# Exploring a nanobody interface with a nuclear transport factor 2 family protein

The binder covers a surface of strands, helices and loops on a nuclear transport factor 2 family protein from Paenibacillus. Aromatic and aliphatic side chains lie there among polar and charged ones. The binder is a nanobody that reaches this surface with its three variable loops, CDR1, CDR2 and CDR3.

Target sequence: MNLITKEAVDRFTIMHDQYISDWHEAMATGDTTALDRMAKAYYVAFFDNPSAKPLFFNAEESWKGMQDSVNQLLGDHKNFDHRVIRLKDNEQAVVFYDLSITYRDNKVAQFFTIENWQFIDGNWLIQSEIQQRII

Starting nanobody: QVQLQESGGGLVQPGGSLRLSCAASGSLFDLSTLGWYRQDPGKGRELVALIDPLGATKYAGSVKGRFTISRDNAKNTVYLEMSSLKPEDTAVYYCNADPGGVLPGGKDFWGQGTQVTVSS

All structures here come from modelling, and every effect on binding is predicted from them rather than measured. Numbering runs sequentially along each chain, not by an antibody scheme. Each round changes the best design so far and is compared with it. Residues belong to the binder unless marked as the target's.

## Round 1

What do Ser27Arg in CDR1 and Gly101Ser in CDR3 do?

Result: The pair is predicted to be harmless, with no clear gain, and is not kept. Arg27 gives up serine's hydrogen bond to target Asp48 and rests against target Asn49. Ser101 retains the backbone hydrogen bonds to target Ser69 and Gln72 and adds packing on target Gln72 and Leu73.

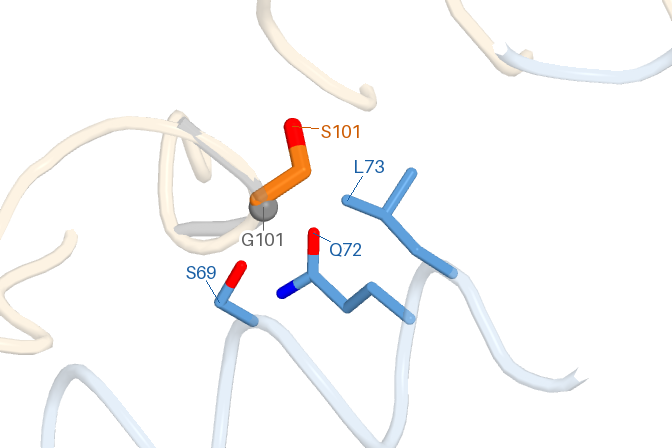
Gly101Ser beside target Ser69, Gln72 and Leu73, with the old side chain gray, the new one orange and target residues blue. In every panel, a dashed line is a polar contact in that particular model; some don't hold up in repeat predictions, and the text doesn't count them.

## Round 2

How does the design respond to Leu54Ser in CDR2 with Gly101Lys?

Result: These changes are predicted to be harmless and are set aside. Position 54 trades packing on target Tyr103 and Asn106 for a hydrogen bond to target Arg104. Lysine's long chain lies against target Gln72, Leu73 and Tyr103, so gains and losses may cancel.

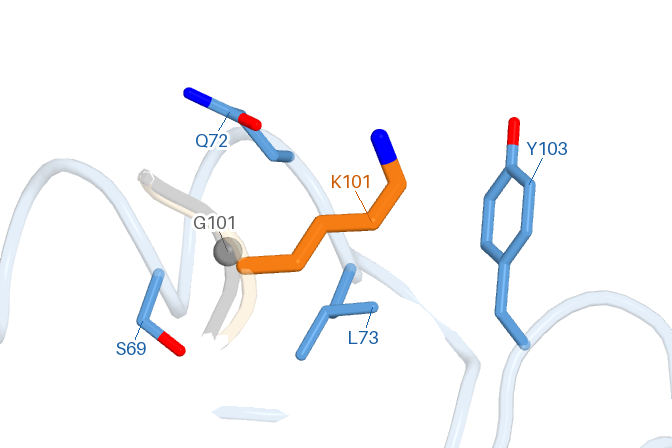
Gly101Lys with target Ser69, Gln72, Leu73 and Tyr103.

## Round 3

What happens with Ser27Ile?

Result: Isoleucine is predicted to be harmless, and serine stays. The hydrogen bond to target Asp48 gives way to packing on target Phe46, Asp48 and Leu55, apparently an even exchange.

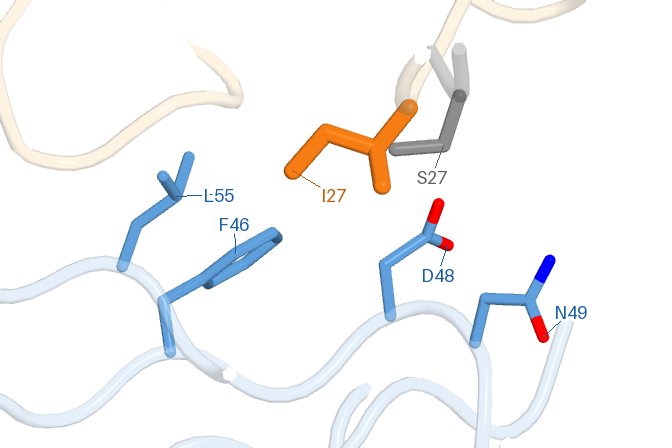
Ser27Ile near target Phe46, Asp48, Asn49 and Leu55.

## Round 4

What is the effect of Gly105Asn in CDR3?

Result: The change is predicted to be harmful and is dropped. Glycine only grazes the target, whereas asparagine presses on target Phe57 and Glu61. Elsewhere, Asp52 loses its salt bridge to target Arg104. The added side chain may shift how the nanobody sits.

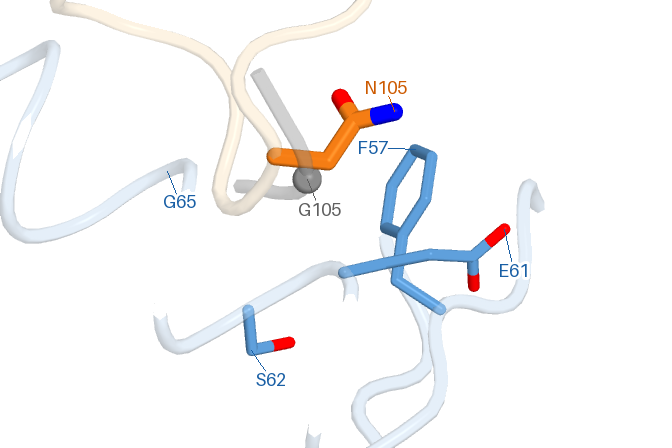
Gly105Asn among target Phe57, Glu61, Ser62 and Gly65.

## Round 5

How does Ala56Ser in CDR2 fare?

Result: It is predicted to be harmless and is not adopted. Both side chains merely brush target Arg104, so the new hydroxyl seems to have little to do.

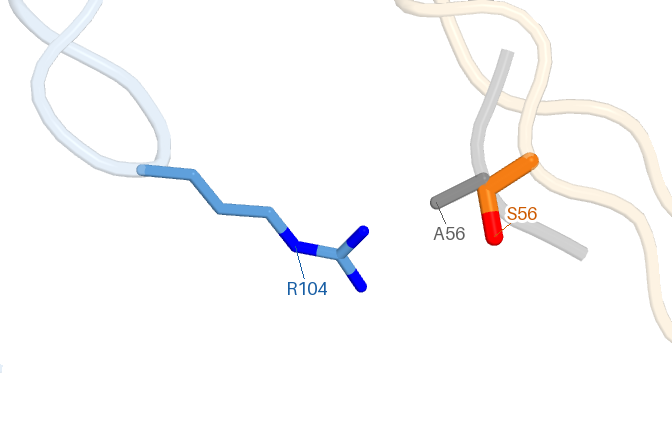
Ala56Ser next to target Arg104.

## Round 6

What follows from Leu31Lys in CDR1 with Gly101Ser?

Result: Together they are predicted to be very harmful and are discarded. No reliable binding arrangement emerges, so the new contacts are unknown. Leu31 had packed on target Arg133, and lysine would bring a like charge there. Since Ser101 is tolerated in round 1, lysine is the likelier cause, though it is not tested alone.

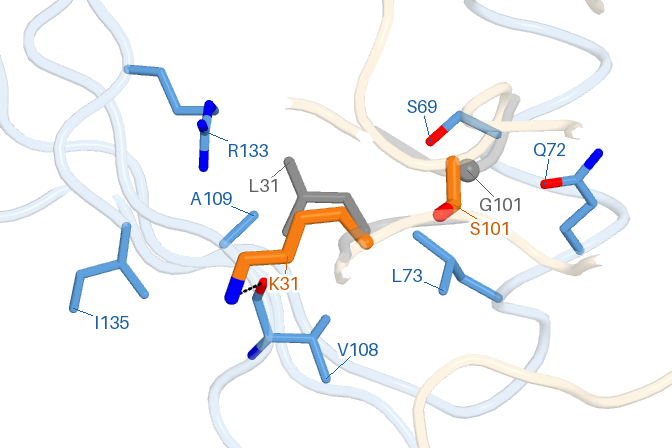
Gly101Ser and Leu31Lys with target Ser69, Gln72, Leu73, Val108, Ala109 and Arg133.

## Round 7

What does Ser27Thr do?

Result: Threonine is predicted to be harmless and is not carried forward. Like serine, it has a hydroxyl, and it preserves both the hydrogen bond and the packing with target Asp48.

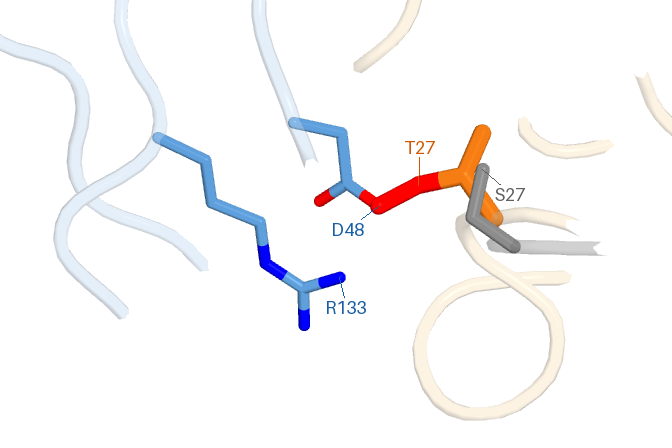
Ser27Thr with target Asp48 and Arg133.

## Round 8

What comes of Val102Ile in CDR3?

Result: The extra carbon is predicted to be harmless, and valine remains. Valine touches target Ile101 and Ala109, while isoleucine touches target Ile101, Val108 and Phe111. This hydrophobic patch appears to accept either.

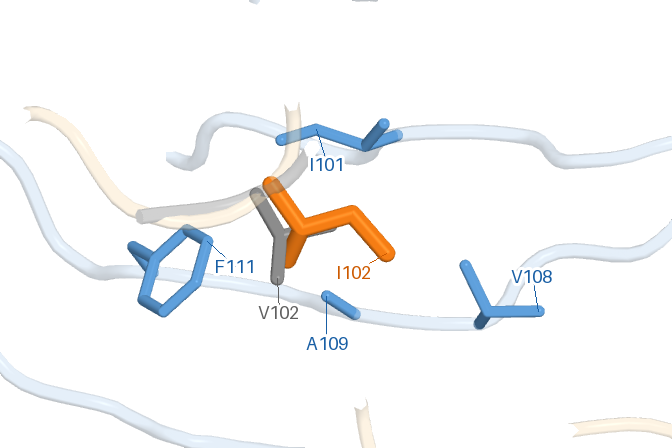
Val102Ile against target Ile101, Val108, Ala109 and Phe111.

## Round 9

How do Asp30Gly in CDR1 and Pro53Ala in CDR2 affect the design?

Result: This combination is predicted to be harmful and is left behind. Asp30's salt bridge to target Arg133 disappears, as does proline's faint contact with target Tyr103. The lost charge pair is a plausible cause, but both changes could also loosen their loops.

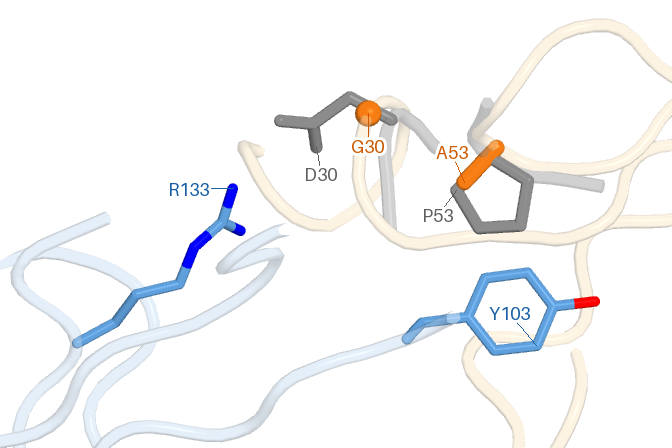
Asp30Gly and Pro53Ala with target Tyr103 and Arg133.

## Round 10

What happens when Ser27Arg accompanies Gly101Phe?

Result: The pair is predicted to be helpful and gives the new best design so far. Arg27 now forms a salt bridge with target Asp48, packs on target Leu55 and hydrogen-bonds to the backbone of target Lys53. Phe101 lays its ring against target Gln72, Leu73 and Tyr103, where glycine offered no side chain, though its backbone bond to target Gln72 is lost. Arg27 brings no gain in round 1, which hints that the ring matters.

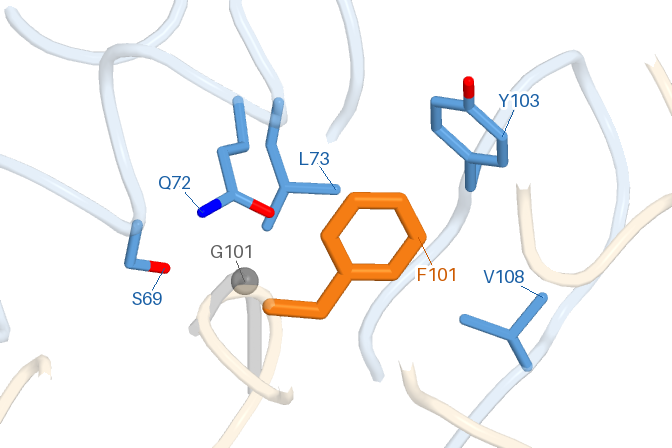
Gly101Phe with target Ser69, Gln72, Leu73, Tyr103 and Val108.

## Round 11

What do Thr33Ile in CDR1 and Pro53Ile contribute?

Result: They are predicted to be helpful, and both are kept. Proline had no lasting contact in the preceding design, but Ile53 packs on target Tyr103 and Val108, natural partners for a hydrophobic side chain. Ile33, like threonine, only skims the target near its Gln72. Phe101 also shifts toward target Ile101 and Val108 and regains the lost backbone bond. Neither change can be credited alone.

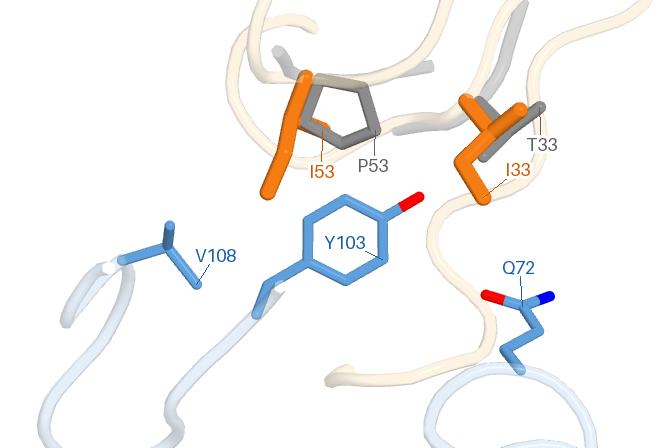
Pro53Ile and Thr33Ile near target Gln72, Tyr103 and Val108.

## Round 12

How does Phe101Met compare?

Result: Methionine is predicted to be helpful and joins the best design so far. It keeps both backbone bonds and the packing on target Gln72 and Leu73, while exchanging target Ile101 and Val108 for target Tyr103. Gly100 gains a backbone hydrogen bond with target Ser69. A flexible, uncharged chain may let the loop settle better. Lysine makes similar contacts in round 2 without a gain, but it is charged and comes with Leu54Ser.

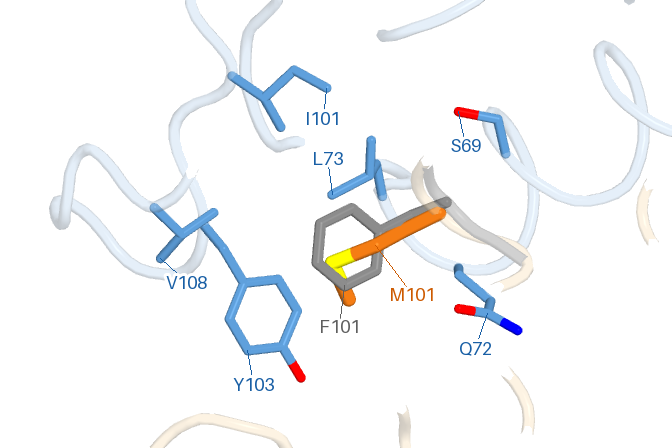
Phe101Met among target Ser69, Gln72, Leu73, Ile101, Tyr103 and Val108.

## Round 13

What about Ile53Ser with Gly106Arg in CDR3?

Result: These changes are predicted to be harmful and are not retained. Serine gives up isoleucine's packing on target Tyr103 and Val108. Arg106, replacing a glycine with little contact, forms a salt bridge with target Asp68 but crowds the like charge of target Lys64. Arg27 also loses its salt bridge. Lost packing, repulsion or both may be responsible.

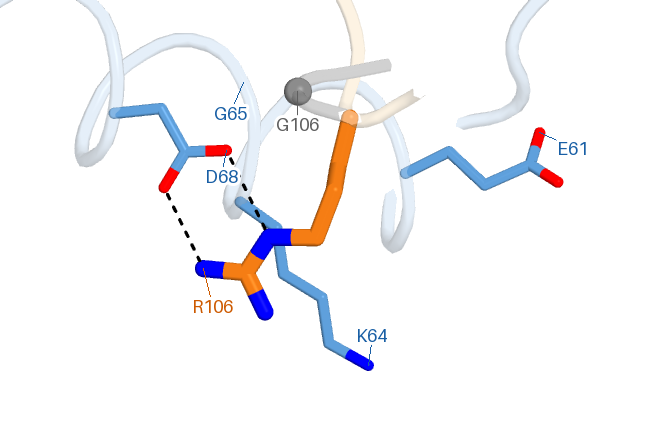
Gly106Arg beside target Glu61, Lys64, Gly65 and Asp68.

## Round 14

What is the effect of Leu28Pro in CDR1?

Result: Proline is predicted to be harmless, and leucine stays. Packing on target Phe46 and Asp48 fades to a light touch, suggesting that this contact contributes little.

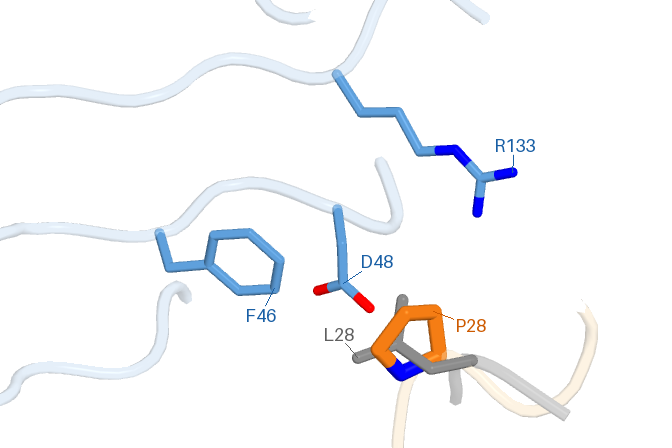
Leu28Pro near target Phe46, Asp48 and Arg133.

## Round 15

How do Asp98Glu and Leu103Arg, both in CDR3, fare?

Result: The two together are predicted to be harmful and are dropped. The longer Glu98 loses aspartate's hydrogen bond to target Gln72. Arg103 still packs on target Phe46 and Phe57, but puts a charge on a hydrophobic surface. Asp52's salt bridge to target Arg104 also breaks. Either change could be the cause.

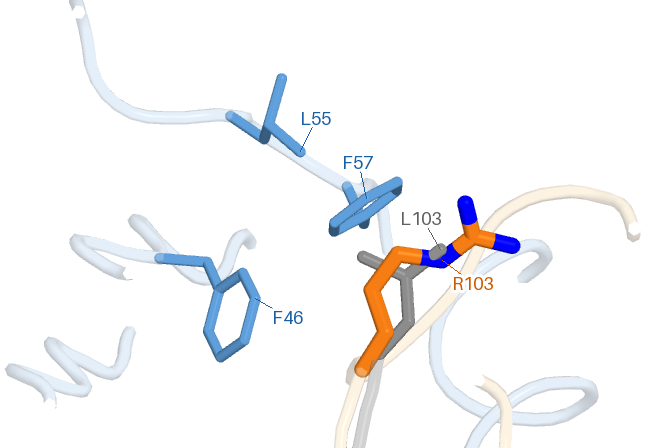
Leu103Arg against target Phe46, Leu55 and Phe57.

## Round 16

What comes of Leu54His with Pro104Leu in CDR3?

Result: This pairing is predicted to be very harmful and is discarded. His54 holds on to target Tyr103 but loses leucine's contacts with target Arg104 and Asn106. Leu104 keeps target Phe46 and Phe57 but loses target Val44, and Asp98 moves near the like charge of target Asp68. Removing the rigid proline may reshape CDR3, though its share is not isolated.

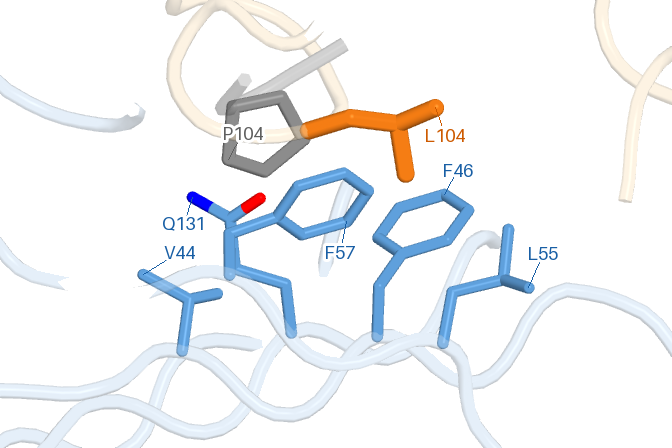
Pro104Leu with target Val44, Phe46, Leu55, Phe57 and Gln131.

## Round 17

What does Arg27Gly do?

Result: Glycine is predicted to be harmless, and arginine remains. The salt bridge to target Asp48 and the contacts with target Lys53 and Leu55 all vanish at little apparent cost. This suggests that position 101 supplies most of the gain in round 10.

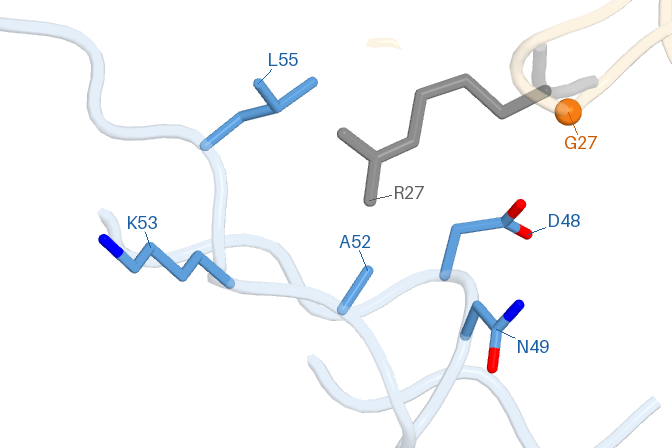
Arg27Gly with target Asp48, Asn49, Ala52, Lys53 and Leu55.

## What this target wants from a binder

The best design carries Ser27Arg, Thr33Ile, Pro53Ile and Gly101Met. Its interface is modelled with confidence, and it is predicted to bind far better than the starting nanobody.

Final sequence: QVQLQESGGGLVQPGGSLRLSCAASGRLFDLSILGWYRQDPGKGRELVALIDILGATKYAGSVKGRFTISRDNAKNTVYLEMSSLKPEDTAVYYCNADPGMVLPGGKDFWGQGTQVTVSS

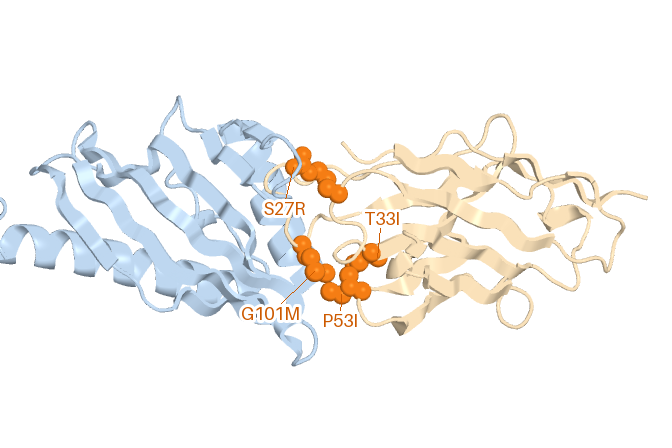
The whole final complex, with the target pale blue, the binder pale orange and side chains that differ from the start as orange spheres.

The predictions favor hydrophobic packing around target Leu73, Tyr103 and Val108. Methionine is preferred at position 101, with its backbone bonded to target Ser69 and Gln72, alongside the isoleucine pair at 33 and 53. They also favor keeping Leu103 and Pro104 on target Phe46 and Phe57, and Leu31 beside target Arg133, although the evidence for these comes from paired changes.

The favored designs retain three acidic side chains: Asp30 facing target Arg133, Asp52 facing target Arg104, and Asp98 facing target Gln72. Position 27 accepts varied residues, and positions 28, 56 and 102 tolerate the alternatives tried.

The predictions argue against asparagine in place of Gly105 and, less directly, against positive charges at 31, 103 and 106. A new contact or salt bridge is not enough to expect tighter binding, because it can come at the cost of interactions elsewhere.